The target is UPF0225 protein XC_4246 from Xanthomonas campestris pv. campestris.

Target sequence: MSPSTPTDPCPCGRAAGYAQCCGQYHAGAAAPDAETLMRARYSAYVRRNVDYLLASWHPSTRPAELALDEGGRTTWLGLNVQRAIATGADTAEVVFLARYRIGGGSAVRMTEHSRFVREDGHWYYLDAR

Starting nanobody, numbered sequentially along the chain: EVKLVESGGGLVQPGGSLRLSCAASGRTSGIYLMGWYRQTPGKQRDLVAGILVDGLAYYGDSVKGRFTISRDNTKNTVYLQMNSLKPEDTAVYYCAARASDSDDVPSTTYWGQGTQVTVSS

Predicted starting complex, target first:
Amino acid sequence: MSPSTPTDPCPCGRAAGYAQCCGQYHAGAAAPDAETLMRARYSAYVRRNVDYLLASWHPSTRPAELALDEGGRTTWLGLNVQRAIATGADTAEVVFLARYRIGGGSAVRMTEHSRFVREDGHWYYLDAR
Amino acid sequence: EVKLVESGGGLVQPGGSLRLSCAASGRTSGIYLMGWYRQTPGKQRDLVAGILVDGLAYYGDSVKGRFTISRDNTKNTVYLQMNSLKPEDTAVYYCAARASDSDDVPSTTYWGQGTQVTVSS
């Protein structure tokens, strides 16, 4: 891969190419904190990476199955992380806004207050408040 | 304000099928997720299925392979096709929707009134 003109910016909005940003977590690196995990999960939705979404979901709340429509009609418009808050030694919450569009429609807003837990050195998405 | 109206519940024999519907009305433009939860007396509500507006669907462990969620975004309606029903599926099924009304306030979860599904021989 040539780094001189990256053509694959990370969807999460940090100033980096995907491979050096969320791609490393999709490839197996542990996210160092809940905000980074949340950004990696957003990028997984954008890239339709179901395996990462399931693997990063806490087992107690993980759905047994994720099924993707064959659509490519969703355009993700961006992610804004508004707050990231430690709520305990191994718990955290992230408040974020994501926007997307289906086909040529109007932008749809997704605001979430998500909870995260750390177990055995790994952060997991728990649920949304 | 979002209002959810469920329909399609009822009594069915084991092995049978039902199709639940949930129509959203009111301020529906902010809905990005709809789904179904179920509850038996004295227990927490359990995830049955959810679907994002982009079509990503997810399912609870006990219904995998038997239930299918689908949506019609032009009508803000979700459907739950329930096949191979078992007595353990007996519960009140609640439609839920998550909607965002502003950029800086977390989304609100709206709940329907619930519809009873009873599976018994």
């Amino acid at each position: 891969m040539s780094p001189s003109t990256p053509t694959d910016p990370c969807p999460c909005g940090r100033a980096a190419g995907y491979a050096q940003c969320c791609g490393q977590y999709h490839a197996g690196a542990a996210a160092p904190d809940a905000e980074t995990l949340m950004r990696a999960r957003y990028s997984a939705y954008v890239r339709r990476n179901v395996d990462y979404l399931l693997a990063s979901w806490h087992p107690s709340t993980r759905p047994a199955e994720l099924a993707l429509d064959e659509g490519g009609r969703t355009t993700w418009l961006g992610l804004n992380v508004q707050r990231a808050i430690a709520t305990g030694a191994d718990t955290a919450e992230v408040v974020f806004l994501a926007r997307y569009r289906i086909g040529g429609g109007s932008a749809v807003r997704m605001t979430e207050h998500s909870r995260f837990v750390r177990e055995d050195g790994h952060w997991y998405y728990l649920d949304a408040r | 304000e979002v209002k959810l109206v469920e329909s399609g519940g009822g009594l069915v024999q084991p092995g049978g099928s039902l199709r639940l519907s949930c129509a959203a009305s009111g301020r529906t433009s902010g809905i990005y997720l709809m789904g179904w939860y179920r509850q038996t007396p004295g227990k927490q509500r359990d995830l049955v299925a959810g679907i994002l507006v982009d079509g990503l669907a997810y399912y609870g462990d006990s219904v995998k392979g038997r239930f299918t969620i689908s949506r019609d975004n032009t009508k803000n309606t979700v459907y739950l096709q329930m096949n191979s029903l078992k007595p353990e599926d007996t519960a009140v099924y609640y439609c839920a929707a998550r909607a965002s009304d502003s950029d800086d306030v977390p989304s609100t979860t709206y709940w329907g009134q619930g519809t009873q599904v009873t599976v018994s021989s």

All structures and effects on binding here are computational predictions, not measurements.

## Trial 1: D54→G

The D54→G mutation is predicted to compromise affinity for the target. In the binder's CDR2, D54 rests against target T74; with glycine there, the complex cannot be modelled reliably. Losing that contact or loosening the loop could be responsible. The starting design remains the running best.

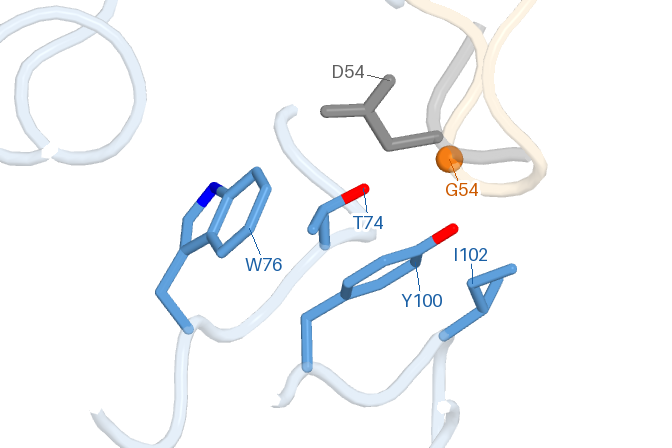
D54→G near target T74, W76, Y100 and I102, with the old side chain gray, the new one orange and target residues blue. Dashes in these pictures mark polar contacts in a single prediction; a bond that most other predictions lack is treated as absent in the text.

## Trial 2: G55→L + A57→S

Here G55→L + A57→S sharply raises predicted binding. In CDR2, G55 only grazes target A67, L68 and D69, whereas leucine nestles against target T74, W76 and Y100 and forms a backbone hydrogen bond with D69. Binder position 57 keeps its backbone bond to target A67.

Covering an aromatic patch with a hydrophobic side chain is the likeliest explanation, though neither mutation is tested alone. Both enter the running best.

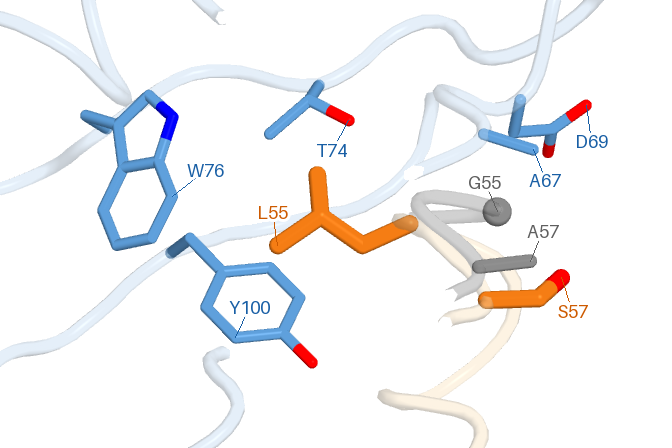
G55→L + A57→S with target A67, D69, T74, W76 and Y100.

## Trial 3: S102→D + S107→P

The binder with S102→D + S107→P is expected to bind less avidly than the running best. In CDR3, D102 gains a salt bridge to target R109. P107 lies against target T111 and E112 but loses serine's hydrogen bonds to T111. Proline has neither a backbone NH nor a hydroxyl, so the broken pairing plausibly outweighs the new bridge. Both mutations are dropped.

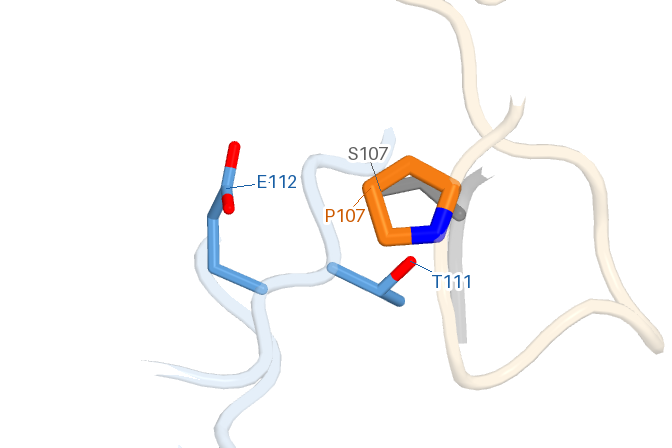
S107→P beside target T111 and E112.

## Trial 4: S102→D

With S102→D alone, the complex is predicted to form about as readily. Serine skims target R109 and T111, while aspartate skims T111 and this time makes no salt bridge. That points to proline as the main liability in the previous pair. The running best keeps S102.

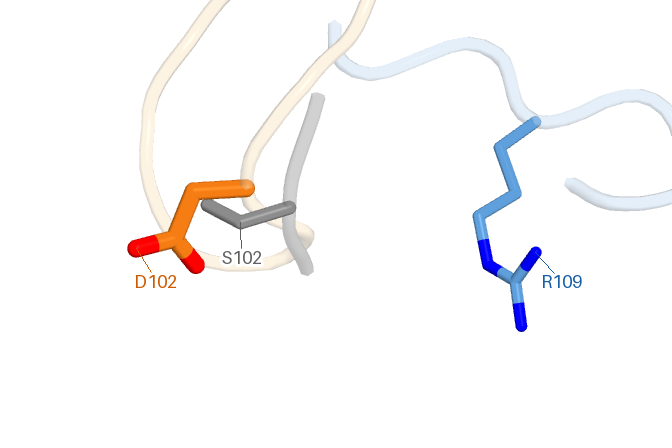
S102→D with target R109.

## Trial 5: S100→K

What happens to predicted binding with S100→K is that it drops steeply. In CDR3, S100 fits against target R109 and T111 and hydrogen-bonds to the latter. The lysine variant has no trustworthy placement, but a long, positive side chain probably suits neither the space nor the neighboring arginine. Serine stays.

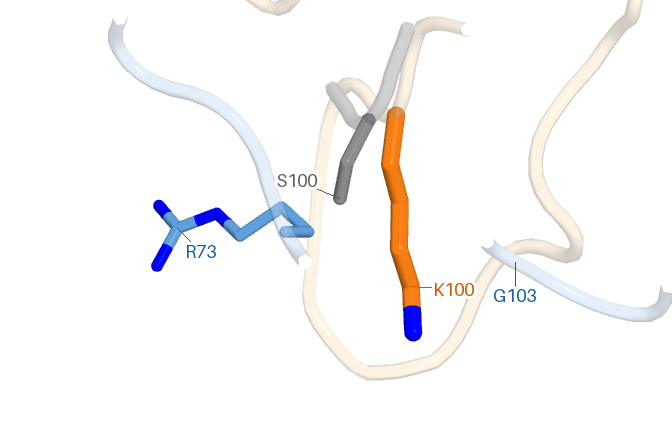
S100→K, with the old binder laid onto the new pose and target R73 and G103 drawn.

## Trial 6: D103→E

The computed effect of D103→E on binding is essentially null. At this CDR3 position, either acid contacts target L97, bonds through its backbone to Q82 and pairs with R99. Glutamate loses the salt bridge to target R109, perhaps offset by new contacts elsewhere, such as binder L56 bonding to target D69. It is not adopted.

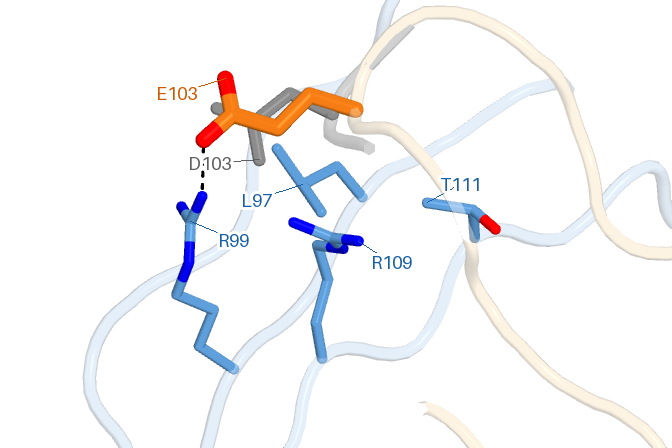
D103→E among target L97, R99, R109 and T111.

## Trial 7: S102→G

The S102→G mutation leaves predicted affinity about the same. Like serine, glycine only brushes target R109 and T111, suggesting that this side chain contributes little. The running best is unchanged.

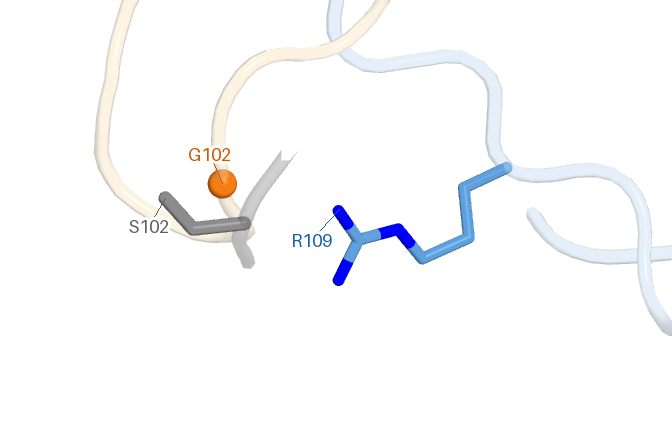
S102→G with target R109.

## Trial 8: D104→S

Here D104→S keeps modelled binding steady. Either residue at this CDR3 position makes only marginal contact with target Q82, so the negative charge appears dispensable. The binder retains D104.

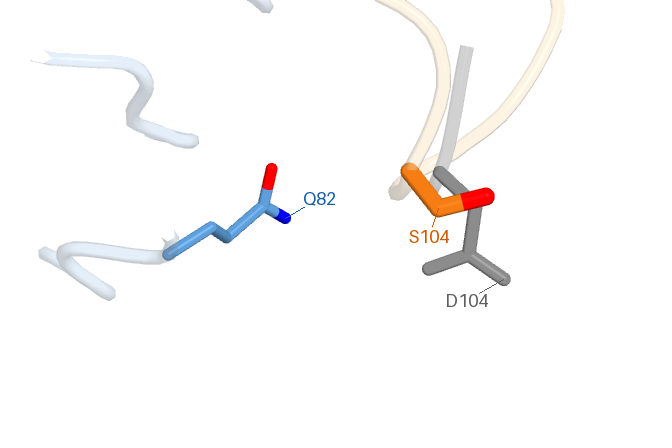
D104→S with target Q82.

## Trial 9: S100→E + D104→T

The binder with S100→E + D104→T is expected to bind far less avidly than the running best. E100 gains a salt bridge to target R109 but gives up serine's contact and hydrogen bond with target T111. Binder D101 also loses its backbone bond to R109, while T104 remains peripheral.

Since binder position 104 tolerates serine, suspicion falls on position 100, although this pair cannot prove it. Designs with a long side chain of either charge there fare badly, suggesting that fit matters more than charge. Neither mutation is kept.

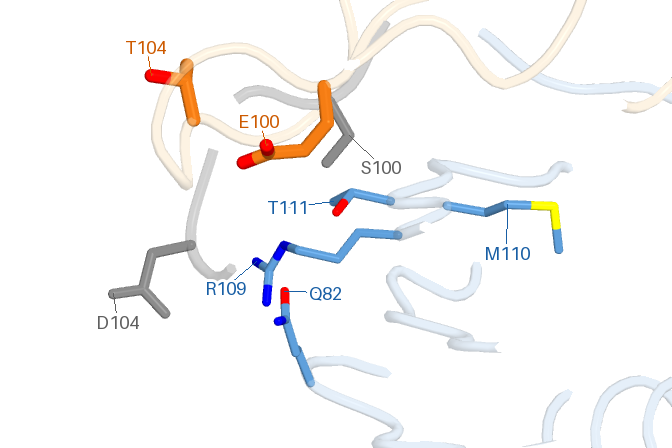
S100→E + D104→T with target Q82, R109, M110 and T111.

## Trial 10: V53→P

Upon V53→P, the complex is predicted to form more readily. In CDR2, valine makes glancing contact with target Y100, and proline does likewise with target I102. Binder L56 gains contact with target L66, while binder Y32 loses a hydrogen bond to target T111. These contacts do not clearly explain the gain; proline may steady the loop in a useful shape. P53 joins the running best.

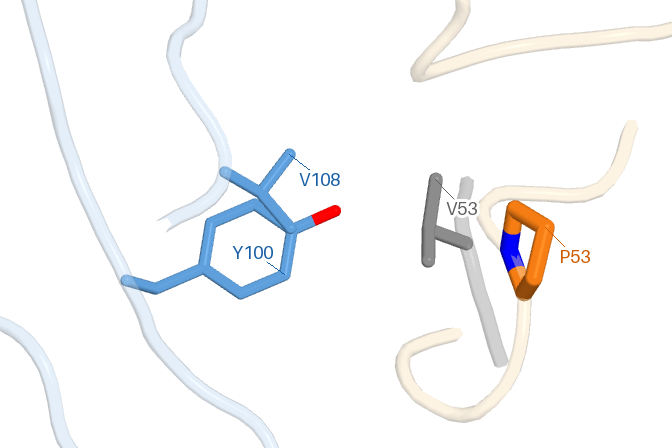
V53→P with target Y100 and V108.

## Trial 11: D103→E + V105→D

With D103→E + V105→D, predicted binding goes down. E103 touches target R109 but loses the salt bridge, and binder D101 loses its backbone bond to that arginine. D105 preserves valine's backbone bond to target T111.

Given that D103→E was neutral earlier, the cost may come from placing a charge at position 105, in an already acidic loop. Both mutations are discarded.

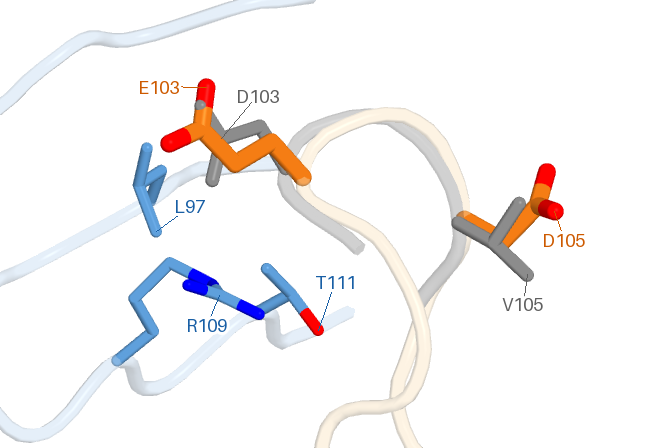
D103→E + V105→D with target L97, R109 and T111.

## Trial 12: D103→E

On the current running best, the computed effect of D103→E is again negligible. Glutamate keeps the contacts with target Q82 and L97 and trades the salt bridge with R109 for one with R99. This implicates V105→D, alone or in combination, in the previous loss. D103 stays.

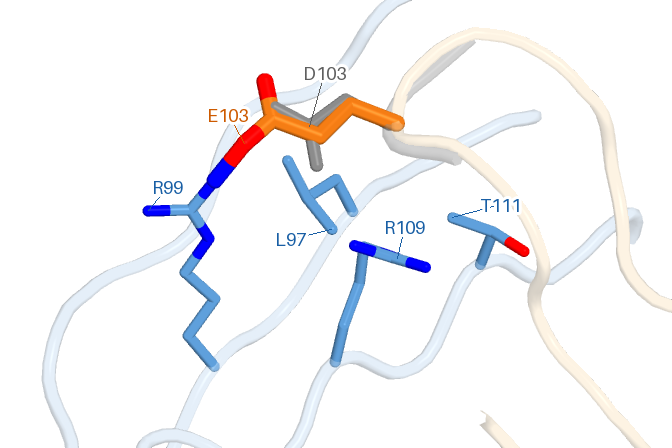
D103→E with target L97, R99, R109 and T111.

## Trial 13: L52→I

The L52→I mutation slightly boosts predicted affinity. Both isomers sit in CDR2 just within reach of target Y100 and M110, but binder L55 now also meets target L68. The β-branched side chain may subtly adjust the loop, making the benefit indirect. I52 is carried forward.

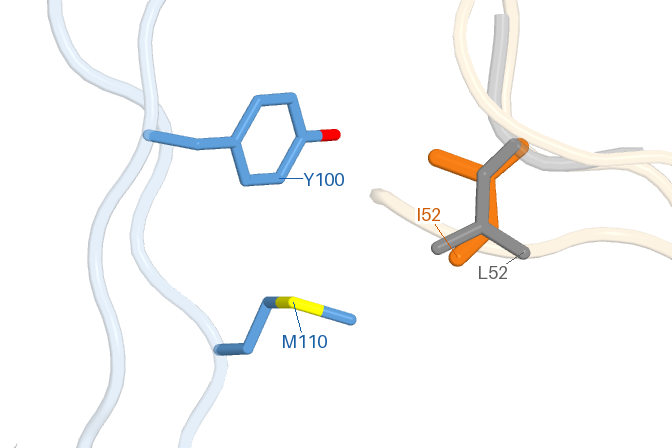
L52→I with target Y100 and M110.

## Trial 14: L55→N + S102→Y

Here L55→N + S102→Y greatly lowers predicted binding, and no dependable model of the complex emerges. Before the change, L55 contacts target L68, T74, W76 and Y100, a largely hydrophobic patch that polar asparagine probably suits poorly. Binder S102 is peripheral and tolerates aspartate and glycine, but a bulky tyrosine could also contribute. Neither mutation is kept.

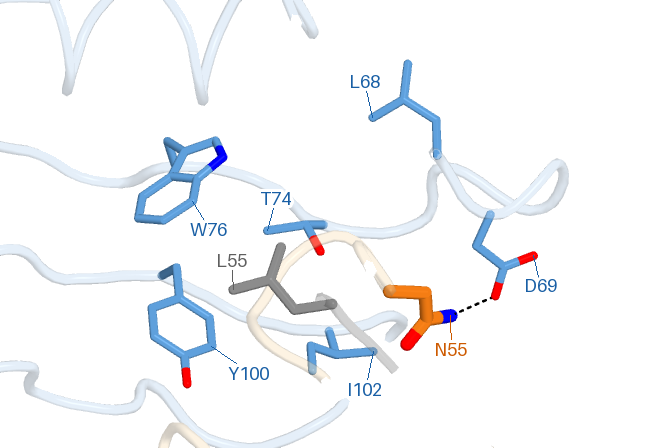
L55→N with target L68, D69, T74, W76, Y100 and I102.

## The final design and what the target wants

The overall best carries L52→I + V53→P + G55→L + A57→S, all in CDR2, and is predicted to bind far better than the start, with a confidently modelled interface.

Final sequence: EVKLVESGGGLVQPGGSLRLSCAASGRTSGIYLMGWYRQTPGKQRDLVAGIIPDLLSYYGDSVKGRFTISRDNTKNTVYLQMNSLKPEDTAVYYCAARASDSDDVPSTTYWGQGTQVTVSS

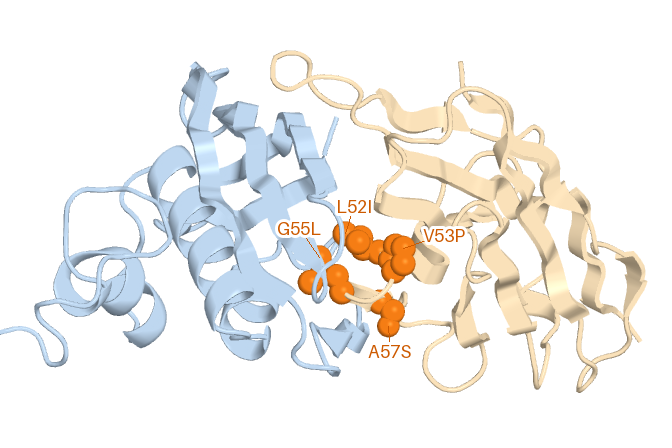
The final complex, with the target pale blue, the binder pale orange and side chains that differ from the start as orange spheres.

In the binder's CDR2, the predictions favor a hydrophobic side chain at 55 against target L68, W76 and Y100, along with proline at 53 and, slightly, isoleucine at 52. Binder L56 and Y58 extend the nonpolar contact, while S57 and Y59 pair with the target's backbone at A64, E65 and A67.

In CDR3, they favor small serines at 100 and 107, both hydrogen-bonded to target T111, and accept either acid at 103 near target R99 and R109. Binder Y32 in CDR1 and R98 in CDR3 engage target E112, though neither is varied. Binder positions 102 and 104 tolerate the small replacements tested singly.

The predictions disfavor glycine at binder position 54 and lysine at 100. From paired mutations, and so less certainly, they also argue against asparagine at 55, glutamate at 100, aspartate at 105 and proline at 107. Both designs that gain a salt bridge to target R109 while losing hydrogen bonds to T111 fare worse, so preserving those bonds looks like the better bet.